# Side-chain replacements in a minibinder against an ABC transporter substrate-binding protein

The target was an ABC transporter substrate-binding protein from Chromatiales.

Target sequence: MNVRMMRMRIAVAMLAIGAVTAAAASHAQEAPERTPEQVIRDASDLTMEAIEGRREELAKDAEALFAIVDEVLLPRWDRQYTGQLVMGRYWREATPEQREEFITALYRKLLGSYGDGILEYEADQLRITGTRGDPAEGRVMVDSEVRLEDGTPVPISYRLRLVDNRWLLYDVVVEGISYVTNYRNQYASEFRAKGVEGVIEELRAELESGDS

Starting binder sequence: EDLFERYEKMSPEKKEFFLELYDIFADIFIESDSDDEAEDALEEKYKELSKKLKGDKDIFDDFQENWKLLDLFFFQ

This is the structural model for those sequences.
């Protein structure tokens, strides 16, 4: 079977899965103010506006950069859903305070990893190439290509779901690797070995020492 | 070979198929009050999807393999 036939058959299977999940989808009567693609474009544009003329300053002040990213990302992010997906079965074992602390620590760990990339970012590097999924099902994937400084295109996709008539980001897929599923795999063994509080204590220590 | 090493090696289309199934598992887990309730809901969903996917043997085999992997992953 050639690659084109496999692609078509997989696409048909994805459509069939979508139809099955549509039977459980909520009914939206009024369109959200922003489309999924507009949510991603807005985040890019707002970040660019906030760092413009300040890159040298922000390179020396990680907390100021994090504050900018917080202002842009937190209104656009389904952080509780992300936390539920990453913690999996251990979500039920966590108190509300532990859930919030884990989500926050994971977020800060991620920001620490990408801070320099954010400061090198320019708006024309992001090209949205399409959206997949059925908006009526309340879940879509926005596809993009981010061009690095050396011209290399990097495929990045964004998974969004509809919450209270707003499209919110919950996962990022970079070069085919889902960050949610990758972190869930990483932490599943840690949760099993140390429990919820043990993992949180380790994350807390990593963030305080900068060893993350 | 763990789940994410297998996932990373998939073609882009197979990754999308896997992620759709992943989301079904995740939603059922989040909506359920216990692992037993989640397993019952997953069994019902498996039957429903099997009916729609049986028409293509290669896709159905991929579906079944991915379902097994996700079941192990979510219940570990």
């Amino acid at each position: 079977m050639n690659v084109r036939m496999m692609r078509m058959r997989i696409a048909v299977a994805m459509l069939a899965i979508g139809a099955v999940t549509a039977a459980a989808a909520s009914h939206a009567q009024e369109a959200p103010e922003r489309t999924p693609e507009q949510v991603i474009r807005d985040a890019s544009d707002l970040t660019m506006e906030a760092i413009e003329g300040r890159r040298e300053e922000l390179a020396k002040d990680a907390e100021a950069l994090f504050a900018i990213v917080d202002e842009v990302l937190l209104p656009r992010w389904d952080r509780q859903y992300t936390g539920q997906l990453v913690m999996g079965r251990y979500w039920r074992e966590a108190t509300p305070e532990q859930r919030e602390e884990f989500i926050t620590a994971l977020y800060r760990k991620l920001l620490g990893s990408y801070g320099d990339g954010i400061l090198e970012y320019e708006a024309d590097q992001l090209r949205i190439t399409g959206t997949r999924g059925d908006p009526a099902e309340g879940r879509v994937m926005v596809d993009s290509e981010v061009r690095l400084e050396d011209g290399t295109p990097v495929p990045i996709s964004y998974r969004l779901r509809l919450v209270d008539n707003r499209w919110l980001l919950y996962d990022v897929v970079v070069e085919g690797i889902s960050y949610v599923t990758n972190y869930r795999n990483q932490y599943a063994s840690e949760f099993r070995a140390k429990g919820v509080e043990g993992v949180i204590e380790e994350l807390r220590a990593e963030l305080e020492s900068g060893d993350s | 070979e763990d789940l994410f090493e297998r996932y990373e090696k998939m073609s882009p289309e197979k990754k999308e198929f896997f992620l759709e199934l992943y989301d079904i598992f995740a939603d059922i887990f989040i909506e359920s009050d216990s692992d037993d309730e989640a397993e019952d809901a997953l069994e019902e969903k498996y039957k429903e999807l099997s009916k729609k996917l049986k028409g293509d043997k290669d896709i159905f085999d991929d579906f079944q393999e991915n379902w097994k992997l996700l079941d192990l992953f979510f219940f570990q």

All structures and effects on binding described here were predicted by computation, and none was measured.

## Step 1: Ser34Arg and Gln76Tyr

Introducing Ser34Arg and Gln76Tyr into the starting design caused a large predicted loss. Binder Ser34, in a loop, had grazed target Arg92, while the terminal Gln76 had brushed target Arg89, Tyr90 and Arg192. The variant could not be placed reliably on the target. Another positive charge near these arginines may have been repelled, although the tyrosine could also have been responsible. The starting design was kept.

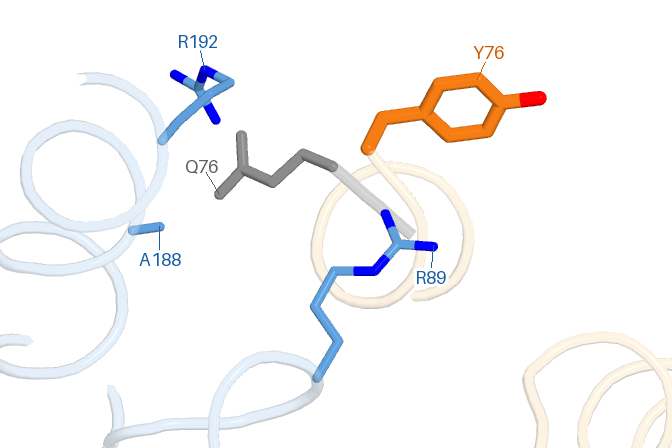
Gln76Tyr near target Arg89, Ala188 and Arg192, with the variant laid onto the earlier pose, the old side chain gray, the new one orange and target residues blue. Each close-up shows one of several predicted models, with close polar atoms joined by dashes; only those that persist from model to model count as bonds in the text.

## Step 2: Tyr22Phe and Ala26Gly

With Tyr22Phe and Ala26Gly, both in helix 2, the binder was predicted to bind far more tightly. Tyr22 had rested against target Leu85 and Thr181. Phe22 kept those contacts and also reached target Val180 and Arg184. Ala26 had leaned on target Leu85, which Gly26 only skimmed, and binder Asp23 settled against target Tyr170.

Removing the hydroxyl may have suited the ring to a largely nonpolar patch, and removing the methyl group may have let the helix sit closer. Neither replacement was made alone, and both passed into the best design so far.

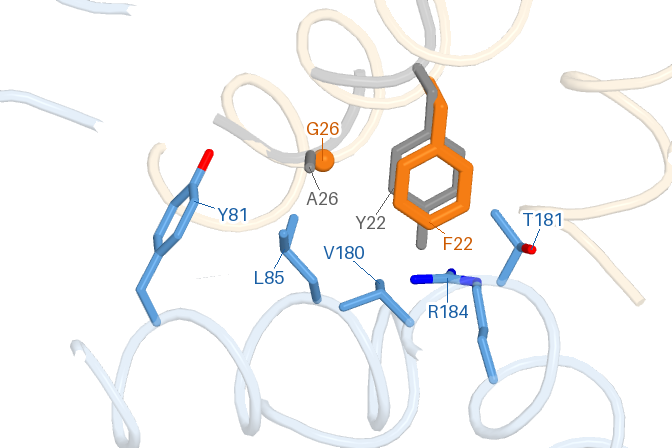
Tyr22Phe and Ala26Gly with target Tyr81, Leu85, Val180, Thr181 and Arg184.

## Step 3: Gly26Tyr

Gly26Tyr made a much poorer predicted binder than the best design so far. Glycine had lain just within reach of target Leu85, and with tyrosine no dependable binding arrangement emerged. There was probably too little room between binder and target helices for an aromatic ring, so Gly26 stayed.

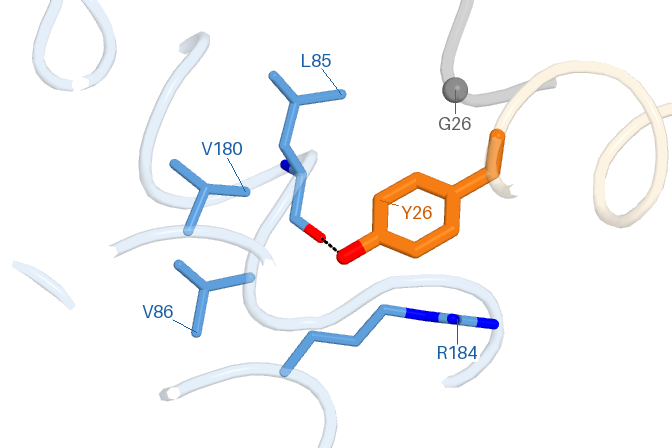
Gly26Tyr with target Leu85, Val86, Val180 and Arg184.

## Step 4: Leu21Lys and Phe75Gln

Leu21Lys and Phe75Gln left predicted binding essentially unchanged and were not retained. Binder position 21, in helix 2, had no lasting contact with the target as either leucine or lysine. Position 75, in helix 4, formed a hydrogen bond to target Arg89 through its backbone, which glutamine preserved. This tolerance was consistent with a contact that needed no particular side chain.

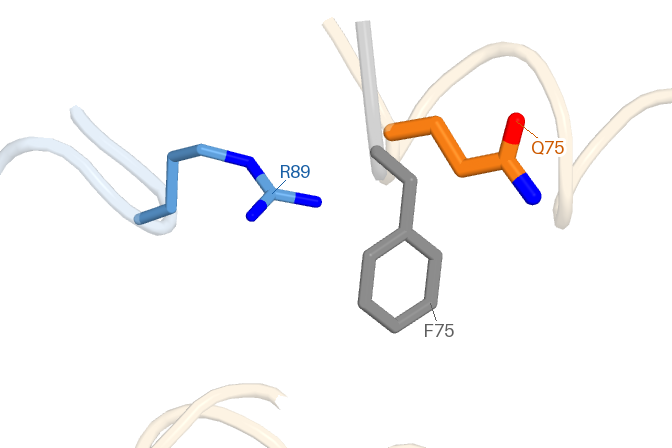
Phe75Gln beside target Arg89.

## Step 5: Lys45Arg and Asp56Glu

A large predicted loss followed Lys45Arg and Asp56Glu. In the best design so far, neither Lys45 in helix 3 nor Asp56 in the following loop had consistently touched the target, and both replacements conserved charge. Even so, the variant's position on the target became uncertain. The contacts did not explain this result, and the pair was dropped.

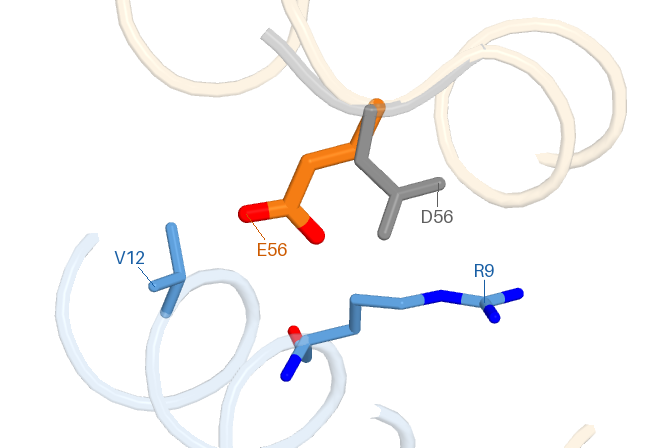
Asp56Glu near target Arg9 and Val12, with the variant laid onto the earlier pose.

## Step 6: Phe29Tyr and Lys52Met

The variant carrying Phe29Tyr and Lys52Met was predicted to bind more weakly. Phe29, late in binder helix 2, had lain against target Arg89 and made a backbone hydrogen bond to target Arg92. Tyr29 kept these interactions, pressed against target Gly88 and Arg92, and added hydrogen bonds to Arg92 and the Arg89 backbone. In helix 3, Met52 lightly touched target Met14 and Ile17, whereas the lysine had lacked a regular partner.

The binder also shifted: its Asp2 gained a hydrogen bond to target Asn185 and its Ile30 met target Leu85, but its Phe22 lost target Arg184. The added contacts may not have compensated for a less favorable seating of helix 2. Neither replacement was kept.

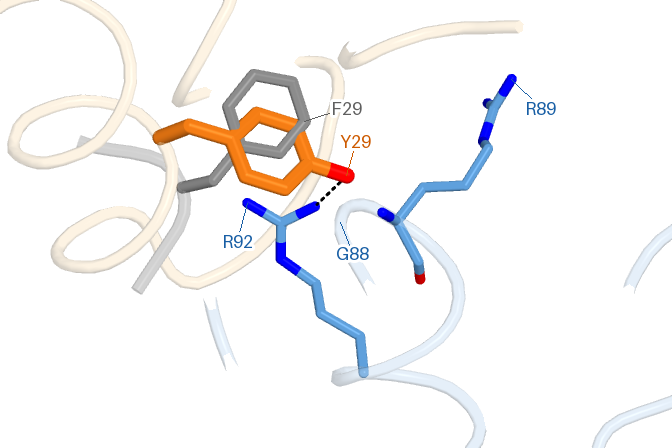
Phe29Tyr with target Gly88, Arg89 and Arg92.

## Step 7: Glu16Asp

On its own, Glu16Asp produced a predicted gain and entered the best design so far. Glu16, in binder helix 2, had both lain against target Arg132 and formed a salt bridge with it. Aspartate, shorter by a methylene group, kept only the salt bridge. The binder moved, bringing its Phe17 against target Met8 and allowing its Gln76 a backbone hydrogen bond to target Arg192. The shorter acid plausibly preserved the charge pairing while permitting a better fit elsewhere.

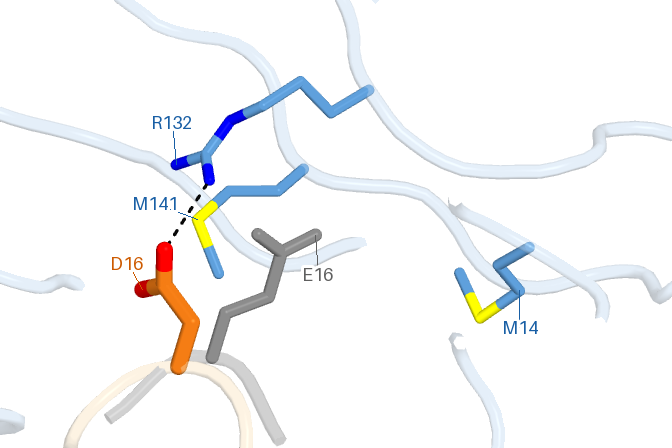
Glu16Asp with target Met14, Arg132 and Met141.

## Step 8: Ile30Leu and Tyr46Glu

Ile30Leu with Tyr46Glu gave a far poorer predicted binder and was set aside. Ile30, in binder helix 2, had contacted target Tyr81 and Gln84, but leucine reached only Gln84. Position 46, in helix 3, had no persistent target contact in either form. As the binder shifted, its Phe74 left target Arg184 and its Gln76 lost the hydrogen bond to target Arg192.

Isoleucine branches nearer the backbone than leucine and may have fitted this surface better. Alternatively, exchanging an aromatic residue for an acid at position 46 may have disturbed the binder's own fold.

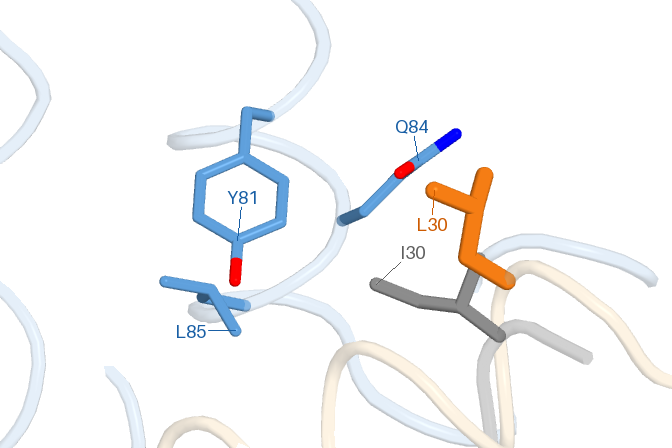
Ile30Leu with target Tyr81, Gln84 and Leu85.

## Step 9: Glu43Asp

Predicted binding was about the same after Glu43Asp. Neither acid at this position in binder helix 3 engaged the target steadily, so shortening the side chain presumably had little to alter at the interface. Glu43 remained.

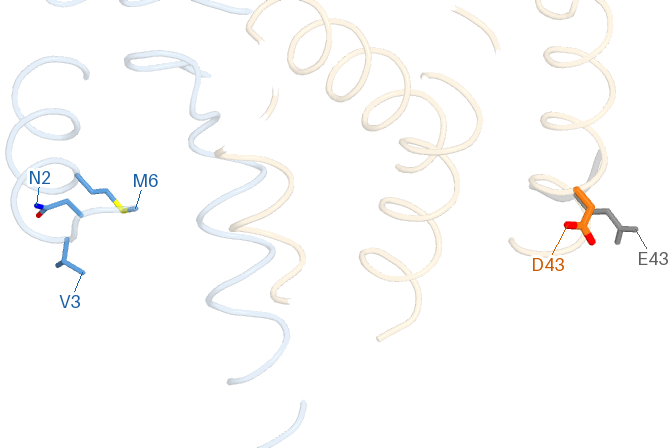
Glu43Asp with target Asn2, Val3 and Met6.

## Step 10: Lys15Leu and Asp33Val

Together, Lys15Leu and Asp33Val led to a large predicted loss and were discarded. Lys15, in binder helix 2, had rested on target Gly176, and the loop residue Asp33 had made glancing contact with target Arg92. No trustworthy placement was found for the variant. Both replacements exchanged a charged residue for a hydrophobic one, and losing the acid near Arg92 may have mattered, but their effects could not be separated.

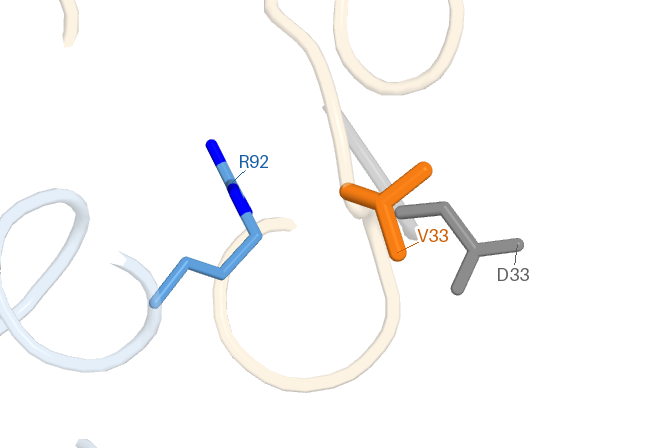
Asp33Val near target Arg92, with the variant laid onto the earlier pose.

## Step 11: Leu21Phe and Phe74Leu

After Leu21Phe and Phe74Leu, the design was predicted to bind more weakly. Binder Phe21 reached target Leu15, where leucine had made no regular contact. Leu74, in helix 4, stayed against target Arg184 and added a backbone hydrogen bond to it. However, binder Tyr7 and Phe73 both lost contact with target Thr181. Looser packing around that threonine may have outweighed the additions, and the pair was not carried forward.

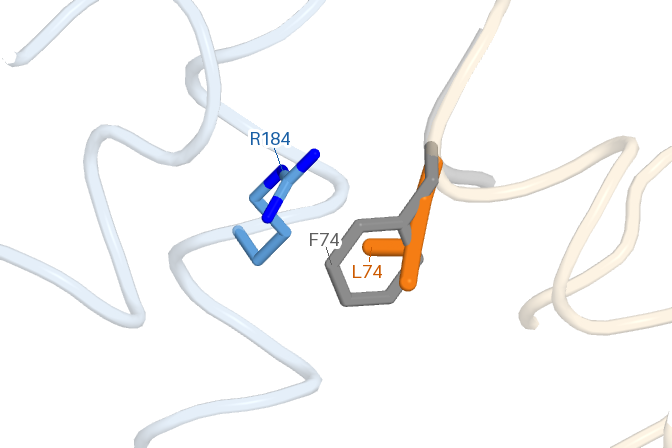
Phe74Leu beside target Arg184.

## Step 12: Ser34Trp and Lys68Asp

Ser34Trp and Lys68Asp made no appreciable difference to predicted binding. Whereas binder Ser34 had only brushed target Arg92, tryptophan spread across target Gly88, Arg89 and Trp91. Position 68, in helix 4, had no stable target contact before or after. The binder shifted, its Phe29 lost its interactions with target Arg89 and Arg92, and its Asp35 lost the salt bridge to Arg89. New packing thus appeared to be offset by lost contacts, and the best design so far stood.

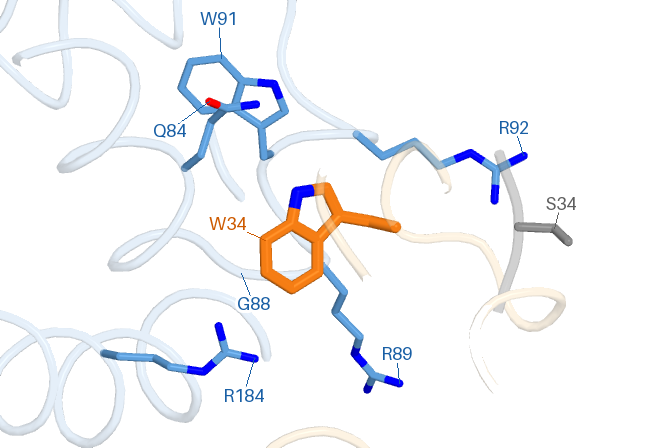
Ser34Trp with target Gly88, Arg89, Trp91 and Arg92, with the old binder laid onto the new pose.

## Step 13: Phe4Met and Ser34Asp

Phe4Met and Ser34Asp yielded a better predicted binder, which became the best design so far. In helix 1, Met4 kept the phenylalanine's contacts with target Thr181, Asn182 and Asn185, but not with Ile177. Binder Asp34, like the serine, only grazed target Arg92. The pose shifted, and binder Phe17 parted from target Met8.

The contacts alone did not explain the gain. Aspartate may have benefited from longer-range attraction to the arginines, consistent with the outcomes for Arg34 and Trp34, or flexible methionine may have fitted the target helix better. Every replacement at position 34 had a companion, so the credit remained uncertain.

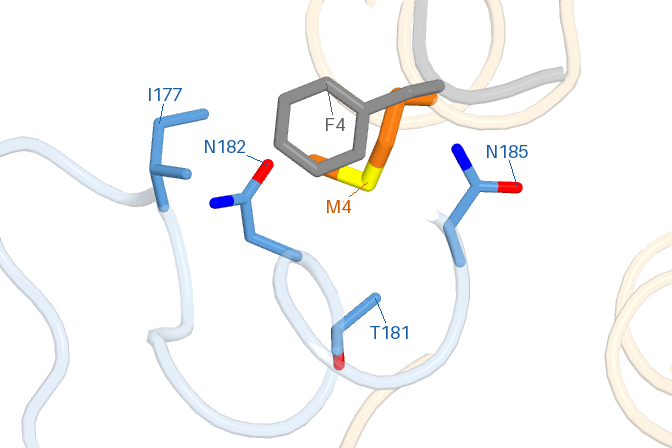
Phe4Met with target Ile177, Thr181, Asn182 and Asn185.

## Step 14: Leu49Val and Leu53Phe

With Leu49Val and Leu53Phe, predicted binding stayed roughly level. Neither leucine in binder helix 3 had held a steady target contact in the best design so far. Val49 now met target Val20 and Phe53 met target Ala16, while binder Gln76 lost its hydrogen bond to target Arg192. The added hydrophobic contact near the target's N-terminus brought no evident net benefit, and both leucines were kept.

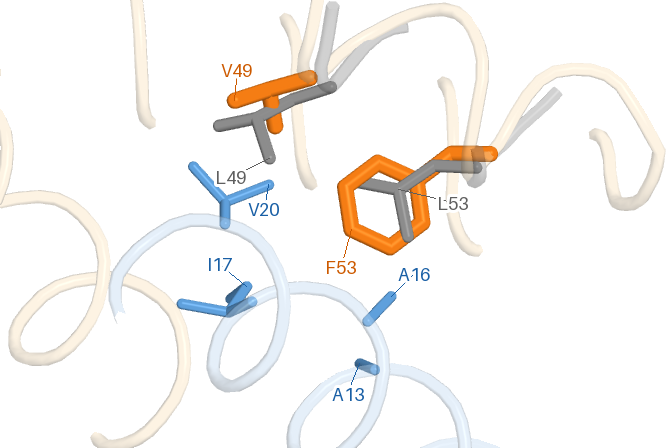
Leu49Val and Leu53Phe with target Ala13, Ala16, Ile17 and Val20.

## Step 15: Ile30Val and Asp33Lys

Ile30Val and Asp33Lys resulted in a predicted loss and were not adopted. Binder Val30 retained target Gln84 but lost Tyr81, as leucine had. Valine shares isoleucine's branching but lacks one carbon, suggesting that reach mattered as well as shape. Binder Lys33 touched target Arg92 as lightly as the aspartate had, but brought a like charge near it. Either change could have contributed.

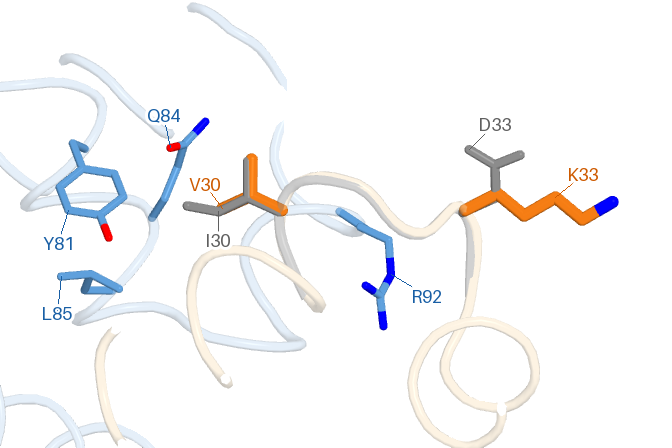
Ile30Val and Asp33Lys with target Tyr81, Gln84, Leu85 and Arg92.

## The design with Phe4Met, Glu16Asp, Tyr22Phe, Ala26Gly and Ser34Asp

The best design overall came from step 13 and included the replacements of steps 2 and 7. It was predicted to bind far more tightly than the starting design, with a confidently modelled interface.

Final binder sequence: EDLMERYEKMSPEKKDFFLELFDIFGDIFIESDDDDEAEDALEEKYKELSKKLKGDKDIFDDFQENWKLLDLFFFQ

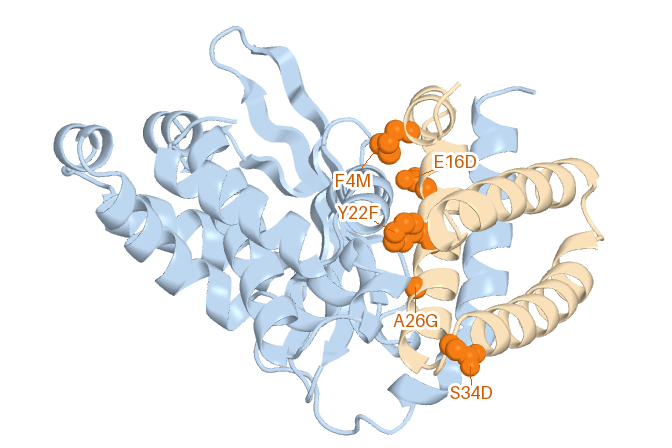
The whole final complex, with the target pale blue, the binder pale orange and side chains that differ from the start as orange spheres.

The predictions favored acidic residues facing the target's arginines. Binder Asp16 paired with target Arg132, Asp23 with Arg139 and Arg159, Asp27 with Arg139, and Asp35 with Arg89 and Arg92. Of these positions only 16 was varied, and there aspartate was preferred to glutamate.

They also favored closely fitted nonpolar side chains along binder helix 2: phenylalanine at 22 against target Leu85 and Val180, combined with glycine at 26, phenylalanine at 29 against target Arg89, and isoleucine at 30 spanning target Tyr81 and Gln84. Binder Met4, Tyr7, Phe18 and Phe73 gathered around target Thr181, while Leu19 met target Arg159 and Phe74 met target Arg184.

The clearest thing to avoid was a bulky ring at binder position 26. Paired replacements argued more tentatively against positive charge at 33 or 34, removal of the acid at 33, and leucine or valine at 30. Extra contacts at the edge of the interface brought no predicted advantage when they came at the expense of those around target Arg89, Thr181 or Arg184.